Fitting a minibinder to a viral Bro-N domain

How can a small helical protein cover exposed hydrophobic side chains while also satisfying the charges around them? This site on the Bro-N domain of putative Bro-N domain-containing protein 019R, from Invertebrate iridescent virus 3, sets methionine and tyrosines among lysines and acidic residues. All structures and binding outcomes here are computed, not measured.

Target sequence: LINLKQSREYTTVTIDGQNHHIKLAGTMDDPYFCGKDVCSILRYKDVKQALQNKVKPKNKKMLSVLVKQDHNAVGVQTTSTRLGSNSPLTYNEGKAIYINEPGLYALIMHSNAPFAEEFQDLVYEQILPSIRKYG

Starting binder, 94 residues: MPRFAERLRAARDEYRRRVAKSSGTARGLRIADALIALGERRGYLRDEPRSPRERRARRMFRVLEYFLSTETSPGRAEDFFDEVADYFARLERQ

The predicted pose of the binder on its target:
């Protein structure tokens, strides 16, 4: 069994014929999603304001914090490097806000995007199963 | 009973069986039961939502169904139940 951090660092979704990548972190049991990527898909105009106002503090962390926490996990390879790289995180990459599954659904339920229901379906049918299958 | 409501209740029953031997799950089960009761009282569990409000509410009950149905740990499941409950607390104030 390969956990999320060892097998996959992002997932891909197609909405309106456009491919989107959602960068991943965390573990198979507690996956985190790049908040900017999710907000882009849901077409939030102000990513910082959306993450600040819609997502509870317990449901978001900086990537640097997630990488440090995962690095200390027993028996788990960490995602201490960028997607598909062994390079250390840059300062700006480390400050990126990642959200867990409850945070993801908070953004979806507050979104006025016409395809928010379609994105919710993709989460259930493709994204989460893919994380558990490959992660 | 509507098909979605039947499916949601089945997911709740399966969740109860799955966590029966785990400690600290009573609060989560109470929240899930209260949410399902709310959905039934307000008509949010229809197979065909009748308004944008019902459609949004139905969307959140599909979130609840998903987390009742997955092999998510009980503590993590309660975080999801809390988010759904918070959503409906806000919705009911409107």
């Amino acid at each position: 069994l390969i956990n999320l951090k060892q097998s996959r660092e992002y997932t891909t979704v197609t909405i309106d014929g456009q491919n989107h990548h959602i960068k991943l972190a965390g573990t198979m049991d507690d996956p985190y999603f790049c908040g900017k990527d999710v907000c882009s898909i849901l077409r939030y105009k102000d990513v910082k304001q959306a993450l600040q106002n819609k997502v509870k503090p317990k449901n978001k962390k900086m990537l640097s914090v997630l990488v440090k926490q995962d690095h200390n996990a027993v028996g788990v390879q960490t995602t201490s490097t960028r997607l598909g790289s062994n390079s250390p995180l840059t300062y700006n990459e480390g400050k990126a806000i990642y959200i867990n599954e409850p945070g993801l659904y908070a953004l979806i339920m507050h979104s006025n995007a016409p395809f928010a229901e379609e994105f919710q379906d993709l989460v259930y049918e493709q994204i989460l199963p893919s994380i558990r299958k490959y992660g | 009973m509507p098909r979605f409501a039947e499916r949601l209740r089945a997911a709740r029953d399966e969740y109860r069986r799955r966590v029966a031997k785990s400690s600290g799950t009573a609060r989560g089960l109470r929240i899930a039961d209260a949410l399902i009761a709310l959905g039934e009282r307000r008509g949010y569990l229809r197979d065909e939502p009748r308004s944008p409000r019902e459609r949004r509410a139905r969307r959140m009950f599909r979130v609840l169904e998903y987390f009742l149905s997955t092999e998510t740990s009980p503590g993590r499941a309660e975080d999801f139940f809390d988010e759904v409950a918070d959503y409906f607390a806000r919705l009911e104030r409107q």

The binder meets the target with helix 3, including Arg59, Met60, Tyr66 and Phe67, and helix 4, including Phe80, Tyr87 and Arg90. Each variant is made from and compared with the baseline, the best design so far. Mutations are always in the binder.

What happens with Met60→Tyr and Phe80→Ala?

Prediction: Binding is about unchanged, and the start remains the baseline. Originally, Met60 rests against target Met109 and Phe80 against target Pro102. The variant cannot be placed reliably on the target, so its contacts offer no explanation.

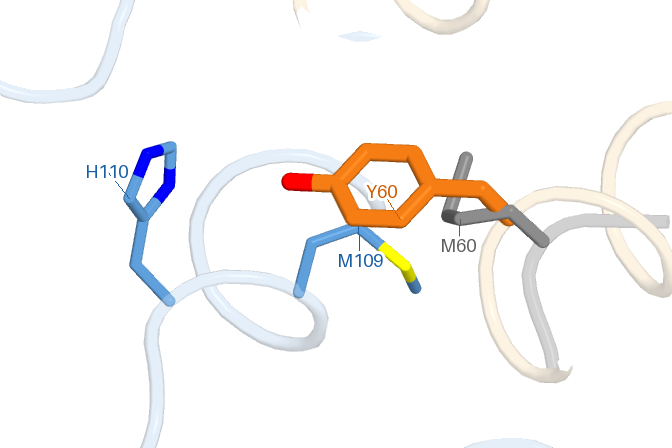
Met60→Tyr near target Met109 and His110, with the old side chain gray, the new one orange and target residues blue. The close-ups each come from a single predicted structure, whose polar contacts are dashed; the text follows the consensus of the predictions, so the two can differ.

How do Phe67→Val and Asp82→Glu fare?

Prediction: The pair is neutral and is set aside. Phe67 lies against target Glu101 and Tyr105, while Asp82, on helix 4, grazes target Lys58. Where the smaller valine and longer glutamate would sit is uncertain.

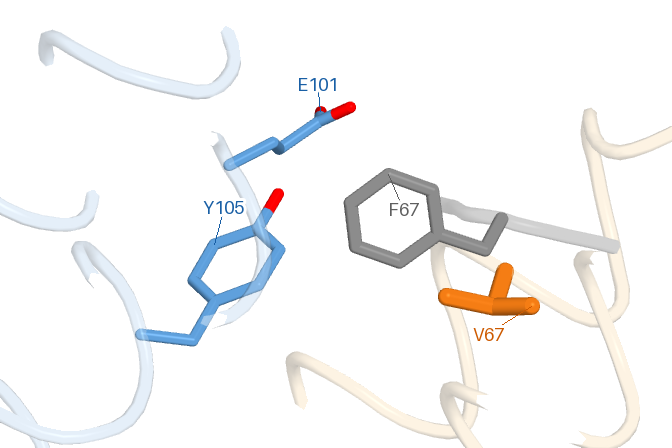
Phe67→Val beside target Glu101 and Tyr105.

What if Met60→Tyr accompanies Asp82→Glu?

Prediction: Expected affinity is lower, so the baseline stands. A flexible side chain by target Met109 becomes a rigid ring, and the acid near target Lys58 lengthens. Without a dependable structure, the cause remains open.

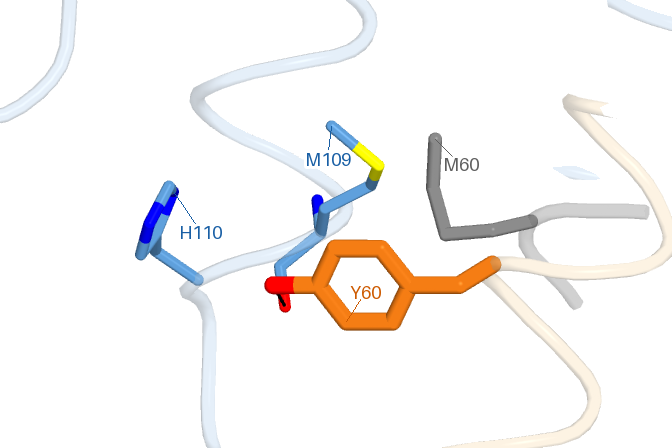
Met60→Tyr with target Met109 and His110.

What do Tyr87→Gly and Arg90→His do on helix 4?

Prediction: Modelled binding is stronger, and both enter the baseline. Glycine gives up the tyrosine's contact with target Met109, which binder Val63 now touches. His90 leans on target His110, where arginine made a hydrogen bond, and binder Arg56 gains a hydrogen bond to target Asn112. Removing the ring may let the helices settle differently, though neither mutation is tested alone.

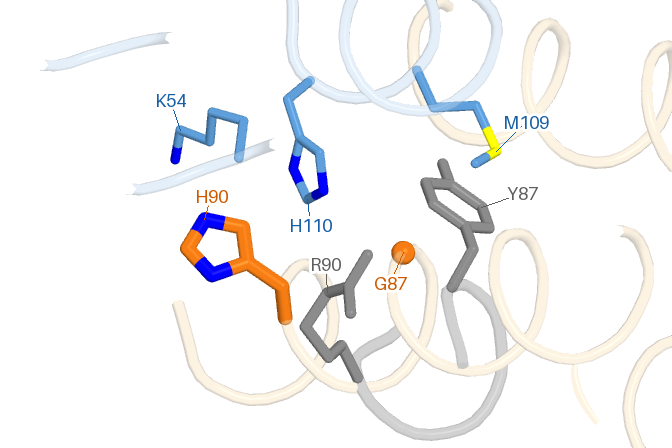
Tyr87→Gly and Arg90→His near target Lys54, Met109 and His110.

How does Met60→Tyr behave by itself?

Prediction: Computed affinity holds level, and methionine stays. Tyrosine preserves the contact with target Met109 and adds a hydrogen bond to its backbone. Binder Arg56 also gains bonds to the target backbone, but binder Arg59 and Val63 lose contacts, perhaps cancelling the gains.

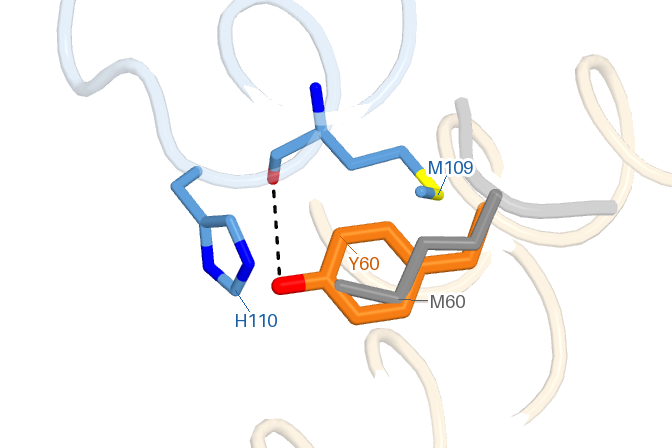
Met60→Tyr beside target Met109 and His110.

What follows from Tyr66→Arg?

Prediction: The mutation is neutral and is not kept. Tyrosine covers target Tyr124 and Leu128. Arginine retains the first contact and hydrogen-bonds to target Tyr105, but brings positive charge close to target Arg132, which may offset the new bond.

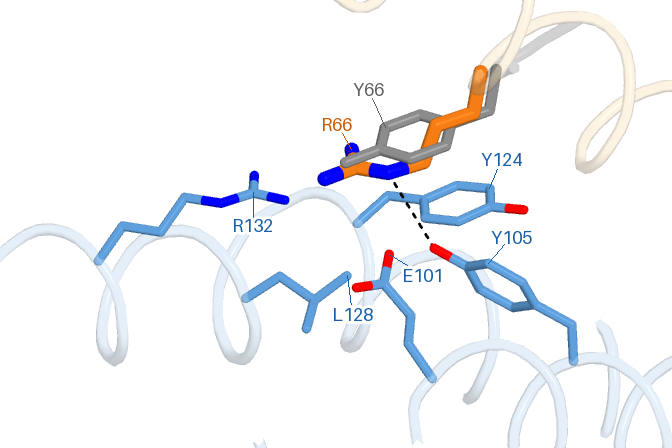
Tyr66→Arg among target Tyr105, Tyr124, Leu128 and Arg132.

What about Phe67→Val with His90→Arg?

Prediction: Expected affinity is higher, and both are carried forward. Valine only brushes target Tyr105, where phenylalanine sat snugly. Arg90 maintains contact with target His110 and reaches the backbone of target Asn53 with a hydrogen bond, despite the nearby positive charge of target Lys54. Either less bulk at 67 or longer reach at 90 could be responsible.

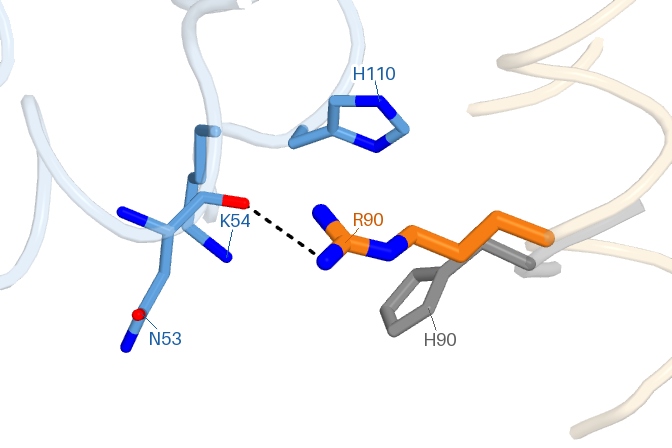
His90→Arg near target Asn53, Lys54 and His110.

How do Met60→Tyr and Asp82→Glu perform on this baseline?

Prediction: Modelled binding is far weaker, and both are dropped. Tyr60 touches target His110 as well as Met109, and Glu82 forms a salt bridge with target Lys58 that aspartate lacked. Binder Arg59, however, loses packing against target Ala116 and Gln120. These changes do not readily explain so large a decline.

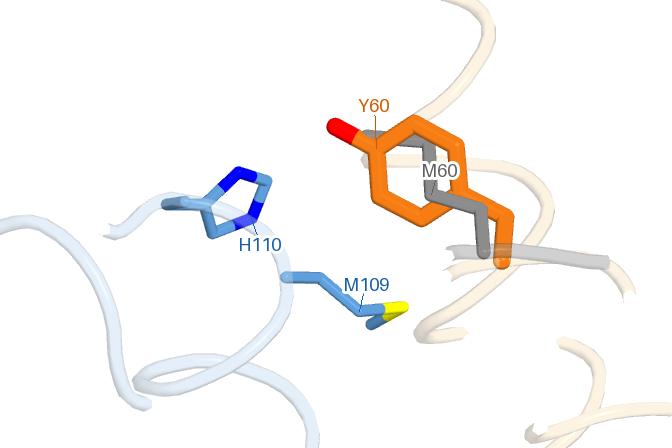
Met60→Tyr alongside target Met109 and His110.

What does Tyr66→Arg do with valine as its neighbour?

Prediction: Computed binding stays much the same, and tyrosine remains. Arginine hydrogen-bonds to the backbone of target Tyr124 but surrenders the ring's contacts with target Tyr105 and Leu128. Polar contact seems to replace hydrophobic contact without net gain.

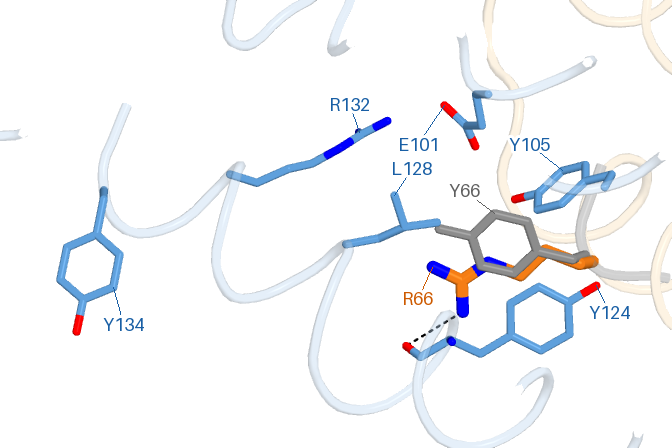
Tyr66→Arg with target Tyr105, Tyr124, Leu128 and Arg132.

What results from Phe80→Ala and Gly87→Ala?

Prediction: Expected affinity is far higher, and both join the baseline. Phe80 spanned target Glu101, Pro102 and Tyr105, whereas Ala80 touches only Tyr105. The new methyl group at 87 reaches target Met109. Binder Val67 now nestles against target Tyr105 and binder Arg59 bonds to the backbone of target Met109, although two salt bridges disappear. Alanine favors helices and may allow a closer fit, but the credit cannot be divided between the two.

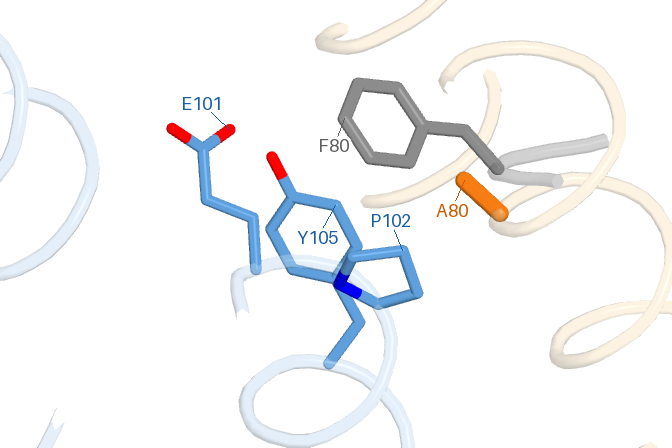
Phe80→Ala beside target Glu101, Pro102 and Tyr105.

What is the effect of Arg59→Ile with Val84→Leu?

Prediction: Together they are neutral, leaving the baseline in place. Isoleucine cannot reproduce arginine's salt bridge to target Glu117 or its hydrogen bonds to the backbone of target Ile108, Met109 and Ser111. It still lies against target Glu117 and Gln120, and binder Arg55 takes over the salt bridge, possibly compensating. On helix 4, Leu84 touches target Met109 as valine did.

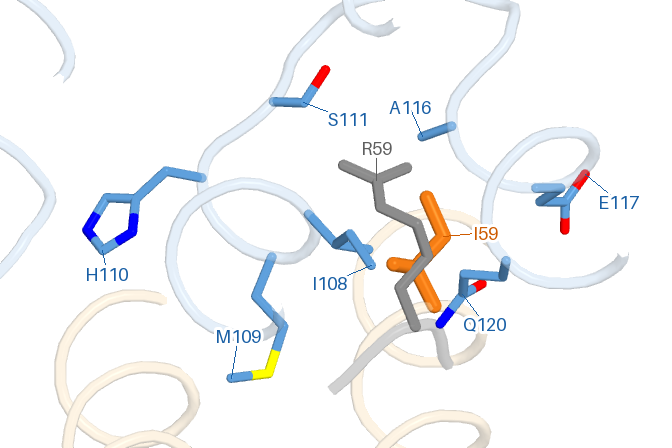
Arg59→Ile near target Ile108, Met109, Ser111, Glu117 and Gln120.

How about Arg59→Thr with Arg90→Glu?

Prediction: This pair is deleterious and is discarded. Threonine keeps only the hydrogen bond from its own backbone to target Gln120. Glu90 turns the like-charge encounter with target Lys54 into a salt bridge, which looks favorable. The likelier cost is therefore at 59, where threonine lacks even the packing that isoleucine preserved, though the mutations are not separated.

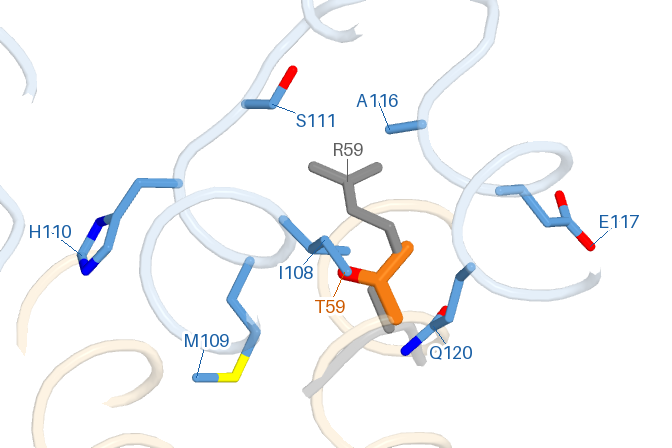
Arg59→Thr near target Ile108, Met109, Ser111, Glu117 and Gln120.

What comes of Tyr66→Ile and Val67→Ile?

Prediction: Modelled affinity is similar, and neither is retained. Ile66 keeps contact with target Tyr124, exchanging target Leu128 and a hydrogen bond to target Arg132 for packing against target Tyr105 and Gln120. Ile67 meets the same Tyr105 that valine did. This patch appears to accept several hydrophobic shapes.

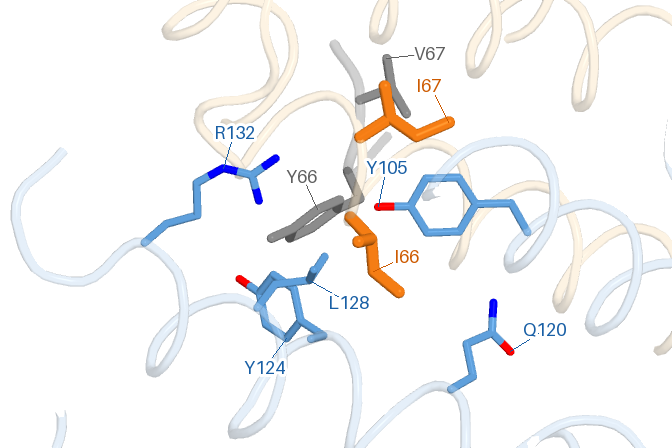
Tyr66→Ile and Val67→Ile among target Tyr105, Gln120, Tyr124, Leu128 and Arg132.

What does Met60→Tyr do with alanines at 80 and 87?

Prediction: The mutation is beneficial and becomes part of the baseline. Tyrosine rests on target Met109 just as methionine did, so the differences lie nearby. Binder Arg56 gains a hydrogen bond to that residue's backbone, and binder Arg59 shifts its packing from target Ala116 and Gln120 to Ile108 and Met109. The ring may help position these arginines, but its earlier neutral result alone suggests that the benefit depends on the surrounding interface.

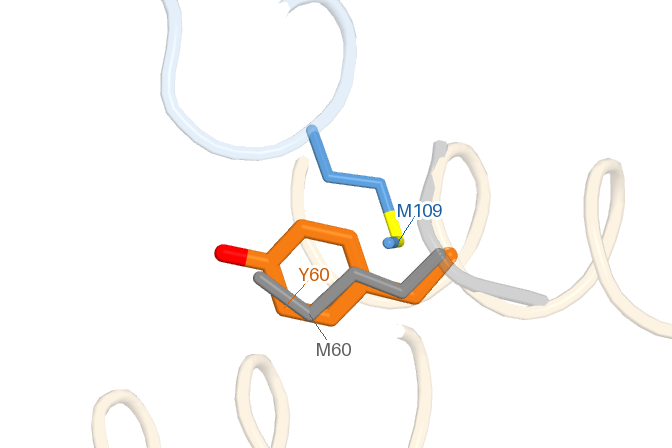
Met60→Tyr beside target Met109.

What happens with Asp82→Gln?

Prediction: Computed binding is slightly weaker, so aspartate stays. In this baseline, Asp82 forms a salt bridge with target Lys58, whereas uncharged glutamine finds no lasting partner. The lost attraction plausibly accounts for the small decline.

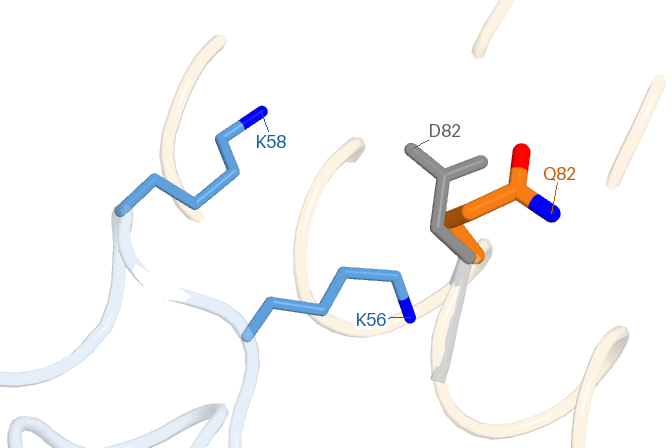
Asp82→Gln near target Lys56 and Lys58.

The best design carries Met60→Tyr, Phe67→Val, Phe80→Ala and Tyr87→Ala, with position 90 back at arginine. Its interface is modelled with confidence, and its predicted binding is far stronger than that of the start.

Final sequence: MPRFAERLRAARDEYRRRVAKSSGTARGLRIADALIALGERRGYLRDEPRSPRERRARRYFRVLEYVLSTETSPGRAEDAFDEVADAFARLERQ

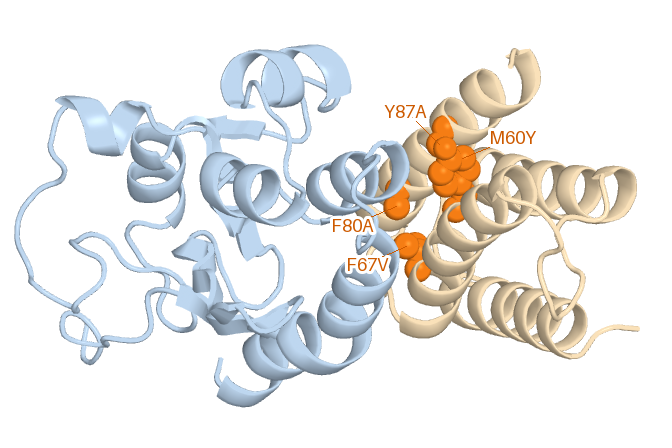
The final complex, with the target pale blue, the binder pale orange and side chains that differ from the start as orange spheres.

The predictions favor compact hydrophobic side chains over target Tyr105 and Met109, supplied by binder Val63, Val67, Ala80, Val84 and Ala87. With these present, they also favor tyrosine at 60. Position 66, against target Tyr124, tolerates tyrosine, arginine or isoleucine.

Around this core, the favored design uses binder Arg56 and Arg59 to hydrogen-bond to the target backbone, Arg59 and Arg62 to pair with target Glu117 and Asp121, and Arg90 to engage target His110. Binder acids at 79, 82, 83 and 86 meet target Lys56 and Lys58. The predictions lean mildly against removing the charge at 82. On the less direct evidence of paired mutations, they also favor avoiding large rings at 67, 80 and 87, Thr59 together with Glu90, and Glu82 together with Tyr60.